# Designing an antibody Fv against FlhF

The target was the bacterial flagellar biosynthesis regulator FlhF: MFNNPLKAYQAVESATLDGRALEASLLIKSAARMAAVQQNWDAPEREAMLDESLRYNLRLWTVFQAEMANKDNPIPAEIKRNLLSLSAFVDKRTFEAISYPEPAKLDILIAINRNIAAGLQPVSNSAVAP

The starting Fv, with its heavy chain (HC) and light chain (LC) each numbered sequentially, was: VH: EVKLQQSGAELARPGTSVKLSCKASGYILGFYFMQWIKQRPGQGLEWIGAVLSAFDVLRFSQKFKGKATLTADKSSSTAYMQLSSLSSEDSAVYFCARSNPLSLGGGLYGLDYWGQGTSVTVSA VL: DIVMTQSQKFMSTSIGDRVSITCKASQNVGNNVAWYQQKPGQSPKLLIYSASTRYTGVPDRFIGSESGTDFTLTISNMQSEDLADYFCQQLYSWPRAFGAGTKLELK

Predicted starting complex, target first:
Amino acid sequence: MFNNPLKAYQAVESATLDGRALEASLLIKSAARMAAVQQNWDAPEREAMLDESLRYNLRLWTVFQAEMANKDNPIPAEIKRNLLSLSAFVDKRTFEAISYPEPAKLDILIAINRNIAAGLQPVSNSAVAP
Amino acid sequence: EVKLQQSGAELARPGTSVKLSCKASGYILGFYFMQWIKQRPGQGLEWIGAVLSAFDVLRFSQKFKGKATLTADKSSSTAYMQLSSLSSEDSAVYFCARSNPLSLGGGLYGLDYWGQGTSVTVSA
Amino acid sequence: DIVMTQSQKFMSTSIGDRVSITCKASQNVGNNVAWYQQKPGQSPKLLIYSASTRYTGVPDRFIGSESGTDFTLTISNMQSEDLADYFCQQLYSWPRAFGAGTKLELK
């Protein structure tokens, strides 16, 4: 019988993030899912866990990409271009990690999510340098 | 071309349940919050809860925990709210409305698209 | 929970007037406030988000502003179609509470 520690973590994380930006919490949650795969690389379920964690991260970055394409989004055009470029890299690395799985390939995806999350605050701040 | 089409009026007896629907078109349902709002006749807007189904995020006002159940069906692009143990205080118009979950360092957008509302009447 | 207070339930005004509707947050919410207009029998419509940014298609006469925890929606040249209920909403935290609303009426 499987225990799902990520599901328990998700429930606690959601309950305790009142007053924080949702974007940051989703990025951190996705980073944690990928990190859990790294820490359990030899688990029998690793292929399924890897696929699920990478798809979750892609869904999140797909929403970012769609929002950056929204002309009504007030974010400066330079920041939009930088985030779109970063999204393209996430797509490319995700494909590479699926095709040729190595735990180290997740490092940069985890770091990207954590860095973007750190830049997201209730008061607007750029998370990505121009 | 974003549109939210809500189900028709409901007449229900006290103690029963009703399930309201909100069909979304012009975008991917689970990638945006679907929020639910109550408005009794002549009253203000009362926030019920929100679902971000692609990421399994649920939020509720404390008042509506146990009263409202929020779900979404990706294949039909429809969000649902079930109201249980109905009483006369549940008689209201219920709106679904969409919000962008992500601001990416900008301000949050609020509820940019609203359904037309569904009237629920609970009578003995 | 954050409470949004619209202290005036009703405001009487005349066509062409400058009208200001106020909303006070019970704690600091930054600029995370939206304003909605609702006409009888209709769904609310988004007017302002981020305290002062007009949503697409909203006339220039609708002006959002903030000072600390005080938020104001100003209509600079009131038109007959602006007679409606107006609601503020905080977007800083969950639950996303609304103010009780302010109804604009003709004198």

All structures and binding outcomes here were computed predictions, not measurements.

Candidate 1. HC Phe55Tyr + Tyr109Ser seemed to diminish predicted affinity. Neither this candidate nor the parent sequence, meaning the best design so far, could be placed reliably on FlhF, so no contacts explained the loss.

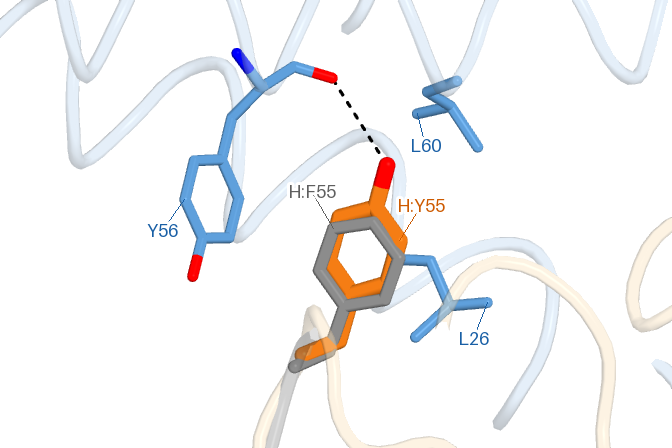
HC Phe55Tyr near target Leu26, Tyr56 and Leu60, with the parent laid onto the new pose, the old side chain gray, the new one orange and target residues blue. Throughout, dashed lines are the polar contacts of just the one model drawn; the discussion ignores those that don't recur across predictions.

Candidate 2. Next came HC Leu52Arg + Leu104Ala, which appeared to impair modeled binding. One leucine gave way to a charged residue and the other to a much smaller one, but the binding site was uncertain before and after.

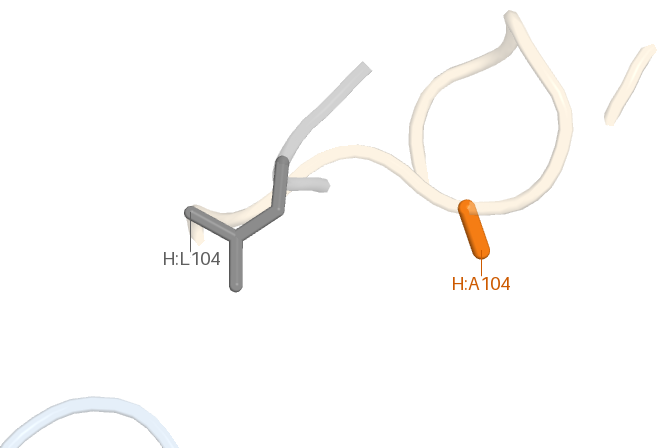
HC Leu104Ala, with the parent laid onto the new pose and no target residue close enough to draw.

Candidate 3. With HC Asn100Glu + Leu102Met, predicted binding was weaker than in the parent sequence. This put an acid and a flexible hydrophobic side chain into CDR-H3, the third heavy-chain binding loop, without yielding a trustworthy complex.

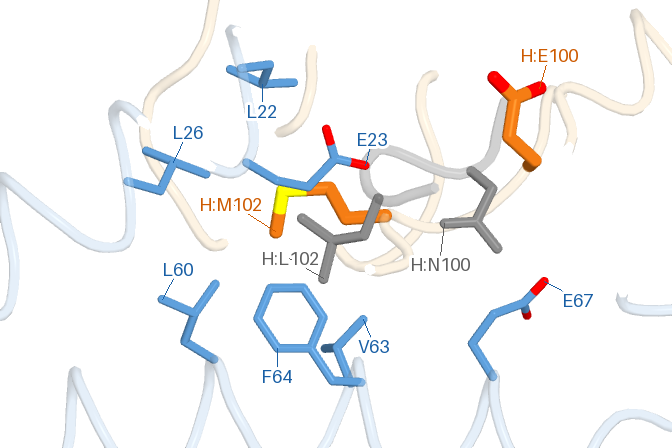
HC Asn100Glu + Leu102Met near target Glu23, Leu26, Val63 and Glu67.

Candidate 4. For HC Leu104Val + Gly105His, the prediction was poorer binding. Both substitutions would tend to restrict the backbone, though with the placement unresolved, the cause remained open.

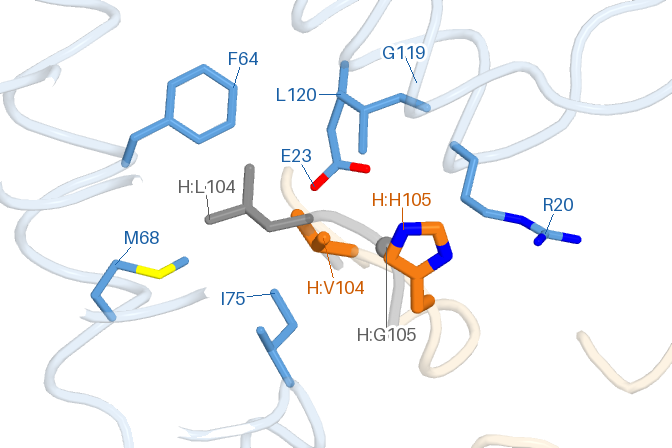
HC Leu104Val + Gly105His near target Arg20, Phe64, Ile75 and Leu120.

Candidate 5. Following HC Ala54Pro + Asn100Ser + Tyr109Thr, computed affinity decreased relative to the parent sequence. CDR-H2 acquired a rigid proline and CDR-H3 lost an aromatic ring, but there was no dependable interface to interpret.

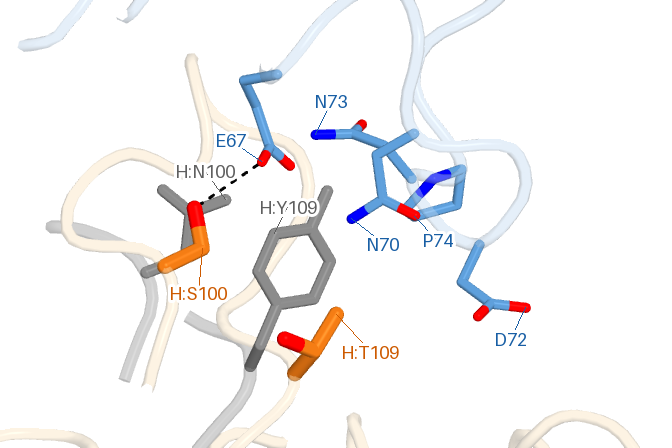
HC Asn100Ser + Tyr109Thr near target Glu67, Asn70, Asp72 and Pro74.

Candidate 6. HC Val57Lys + Ser103His came back with a predicted loss of affinity. Both new side chains were larger and polar, and where they would meet the target stayed unclear.

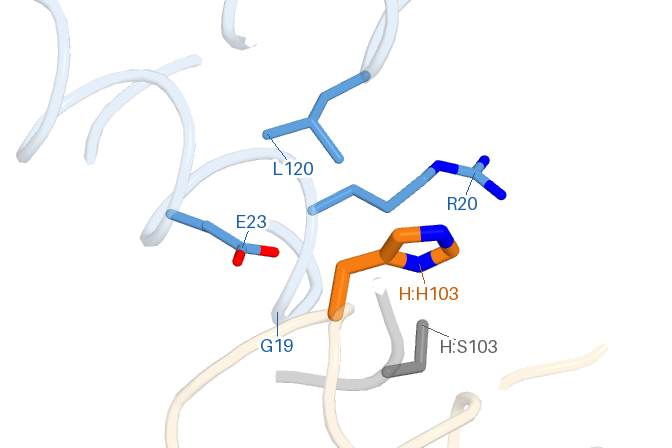
HC Ser103His near target Gly19, Arg20, Glu23 and Leu120.

Candidate 7. HC Asn100Ser + HC Tyr109Thr + LC Asn32Ser seemed to leave predicted affinity about the same, and the parent sequence was kept. Candidate 5 shared these HC substitutions and fared worse, so either its proline hurt or the LC serine helped here. The still uncertain complex could not settle which.

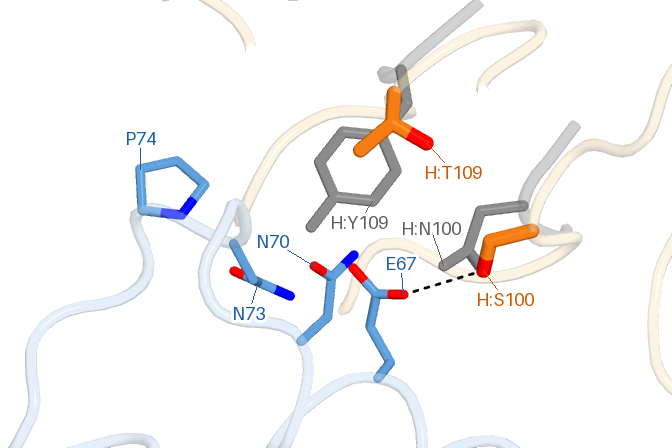
HC Asn100Ser + Tyr109Thr near target Glu67, Asn70, Asn73 and Pro74.

Candidate 8. Here the substitution was HC Leu104Glu, and it appeared to weaken modeled binding. No reliable contacts were available, but as a lone change it suggested that this position preferred a hydrophobic side chain to an acid.

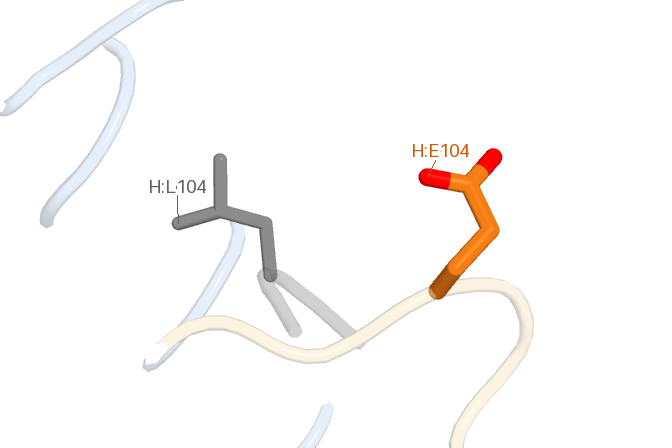
HC Leu104Glu, with the parent laid onto the new pose and no target residue near enough to show.

Candidate 9. With HC Leu102Pro, predicted binding was far stronger than in the parent sequence, until then the starting design. The Fv now took a well-defined position, with HC Pro102 resting against Glu23, Leu26 and Val63 on the target's helices. Proline offers a compact nonpolar ring and restrains the backbone, so it may have held CDR-H3 in a shape that fitted this surface. This candidate became the parent sequence.

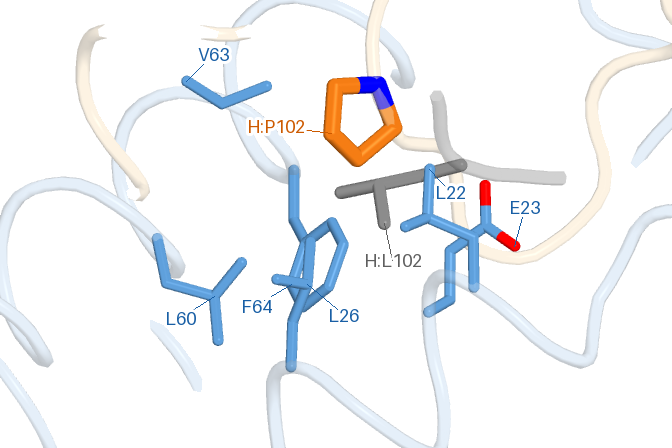
HC Leu102Pro near target Glu23, Leu26, Leu60 and Val63.

Candidate 10. For HC Leu104Asp + HC Tyr109Arg + LC Tyr92Thr, the prediction was severely impaired binding. In the parent sequence, HC Leu104 nestled among target Phe64, Leu83, Ile116 and Leu120, HC Tyr109 lay against target Asp72, and LC Tyr92 grazed target Leu17. Afterward, the Fv no longer had a credible placement. Burying aspartate in that hydrophobic pocket would be costly, which fitted candidate 8, although the other substitutions could have contributed. None was kept.

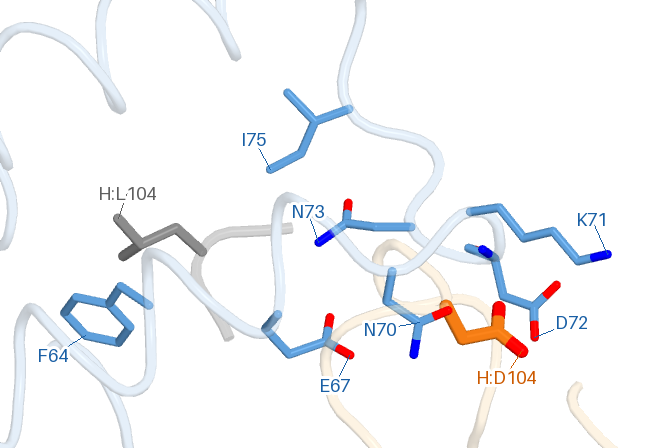
HC Leu104Asp, laid onto the parent's pose, near target Phe64, Glu67, Asp72 and Ile75.

Candidate 11. Following HC Asn100Asp + Gly107Thr, computed affinity increased over the parent sequence. HC position 100 had no consistent target contact before or after, while HC Thr107 brushed target Arg20, Asp72 and Pro74, where glycine had made no lasting contact. Elsewhere, HC Val57 now met target Leu22, HC Leu108 leaned on target Arg20, and HC Tyr109 hydrogen-bonded to target Asp72. The benefit may therefore have come indirectly, through loop shape. Both substitutions were carried forward.

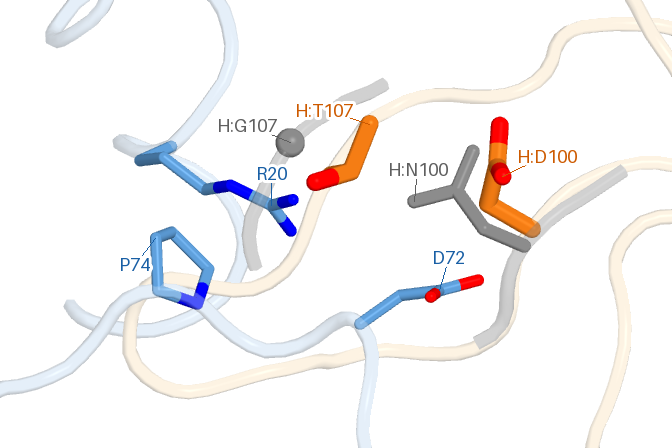
HC Asn100Asp + Gly107Thr near target Arg20, Asp72 and Pro74.

Candidate 12. HC Leu29Phe + Ala54Asp + Leu108Lys came back with a predicted gain in affinity. HC Ala54 had made a backbone hydrogen bond to target Arg59, whereas aspartate lay against that arginine and formed a salt bridge with it. HC Lys108 kept leucine's contact with target Arg20 and added a hydrogen bond to the backbone of target Gly19, perhaps offsetting the closeness of two positive charges. HC position 29 had no stable target contact in either form. Meanwhile, HC Phe31 gained contact with target Thr62, and LC Tyr92 with target Gly19. The salt bridge was a plausible contributor, but no substitution was tested alone, and all three entered the parent sequence.

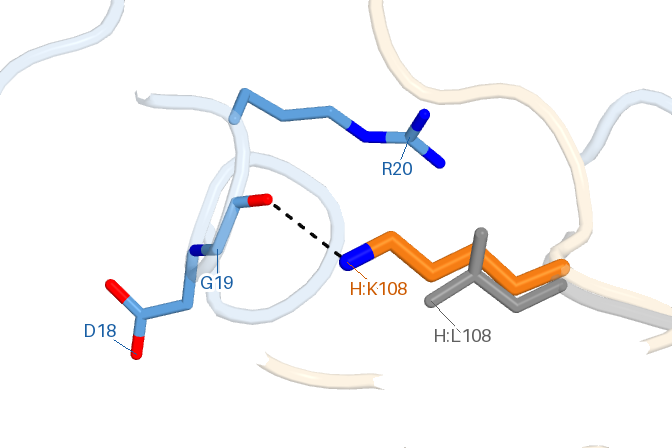
HC Leu108Lys near target Asp18, Gly19 and Arg20.

Candidate 13. HC Pro102Trp + Gly106Leu seemed to diminish predicted affinity sharply. Tryptophan kept proline's partners and also reached target Leu60, Phe64 and Glu67. Leucine touched target Ile75, but glycine's backbone hydrogen bond to target Arg20 was gone. The Fv shifted, separating HC Ser103 from target Glu67 and HC Leu104 from target Trp61, and bringing HC Asp100 near the like charge of target Glu67. HC Asp54 gained a backbone hydrogen bond to target Arg59, and HC Phe55 reached target Leu26, but the extra bulk apparently disrupted more than it added. The parent sequence stayed.

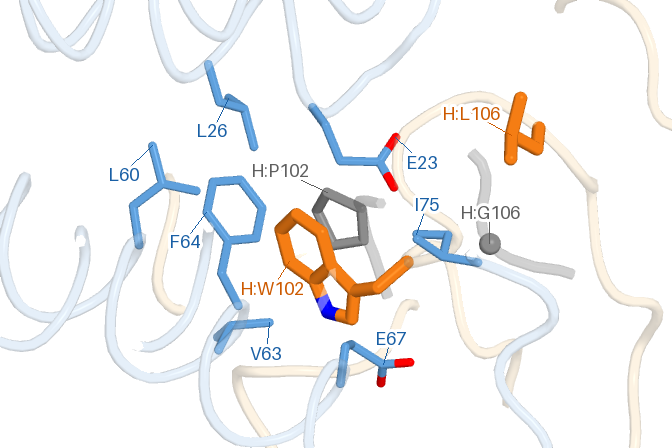
HC Pro102Trp + Gly106Leu, with the parent laid onto the new pose, near target Leu26, Phe64, Glu67 and Ile75.

Candidate 14. Next came HC Pro102Phe + Ser103Leu + Lys108Ile, which appeared to impair modeled binding greatly. The complex became too uncertain to read. HC Ser103 had made backbone hydrogen bonds to target Arg20 and Glu23, and a side-chain one to target Glu67. Leucine could not reproduce that last bond, nor could isoleucine replace lysine's bond to target Gly19. As in candidate 13, losing the proline was a suspect, though it was not isolated. The candidate was dropped.

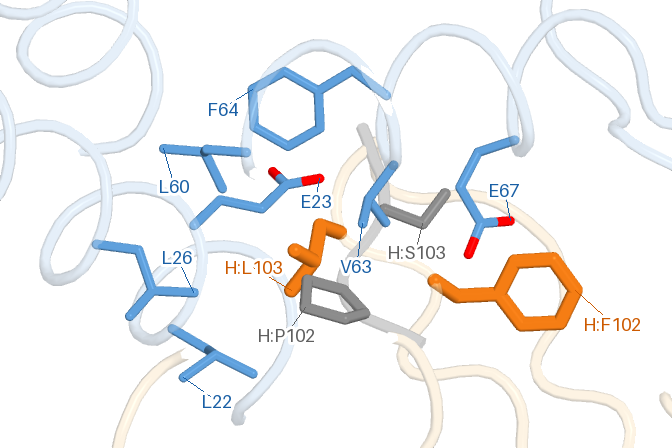
HC Pro102Phe + Ser103Leu near target Glu23, Leu26, Val63 and Glu67.

Candidate 15. With HC Gly105Thr, predicted binding was weaker than in the parent sequence. Glycine had skimmed target Thr16, Leu17, Arg20, Asn73, Pro74 and Ile75, whereas threonine settled against Ile75. HC Thr107 and Tyr109 lost their hydrogen bonds to target Asp72, and HC Lys108 no longer rested on target Arg20. Glycine's small size and flexibility probably let those neighbors reach their partners, so this substitution's cost seemed to spread along the loop. It was not kept.

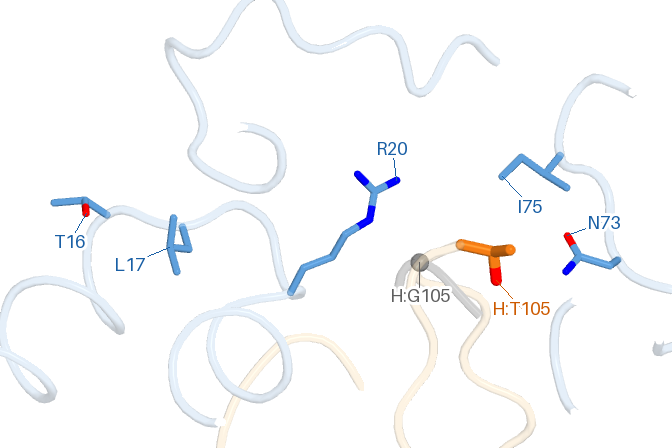
HC Gly105Thr near target Thr16, Leu17, Arg20, Asn73 and Ile75.

The best design overall was candidate 12, carrying HC Leu29Phe + Ala54Asp + Asn100Asp + Leu102Pro + Gly107Thr + Leu108Lys. It had a confidently modeled interface and was predicted to bind far better than the starting Fv.

Its sequence was: VH: EVKLQQSGAELARPGTSVKLSCKASGYIFGFYFMQWIKQRPGQGLEWIGAVLSDFDVLRFSQKFKGKATLTADKSSSTAYMQLSSLSSEDSAVYFCARSDPPSLGGTKYGLDYWGQGTSVTVSA VL: DIVMTQSQKFMSTSIGDRVSITCKASQNVGNNVAWYQQKPGQSPKLLIYSASTRYTGVPDRFIGSESGTDFTLTISNMQSEDLADYFCQQLYSWPRAFGAGTKLELK

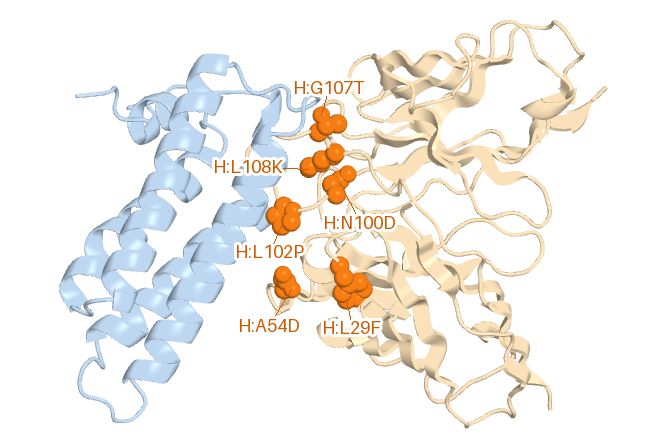
The whole final complex, with FlhF pale blue, the Fv pale orange and side chains that differed from the start as orange spheres.

So what did FlhF want from a binder? Above all, the predictions favored a closely fitted CDR-H3. That meant compact proline at HC 102 against target Glu23, Leu26 and Val63, a small hydrogen-bond donor at HC 103 for target Glu67, and leucine at HC 104 among target Tyr9, Trp61, Phe64, Leu83, Ile116 and Leu120. Glycines stayed at HC 105 and 106, followed by polar side chains, with HC Thr107 and Tyr109 bonding to target Asp72, and HC Lys108 to target Gly19.

Around that loop, the favored design paired an acid at HC 54 with target Arg59 and set aromatic HC Phe55 against target Tyr56, Arg59, Leu60 and Val63. Hydrophobic HC Phe33 and Val57 covered target Leu22, HC Phe31 met target Thr62 and Val63, and LC Tyr92 met target Asp18 and Gly19.

The predictions disfavored an acid at HC 104 and threonine at HC 105. On the less direct evidence of combined substitutions, they also argued against aromatics at HC 102, shorter side chains at HC 104, and bulk at HC 103 or 106.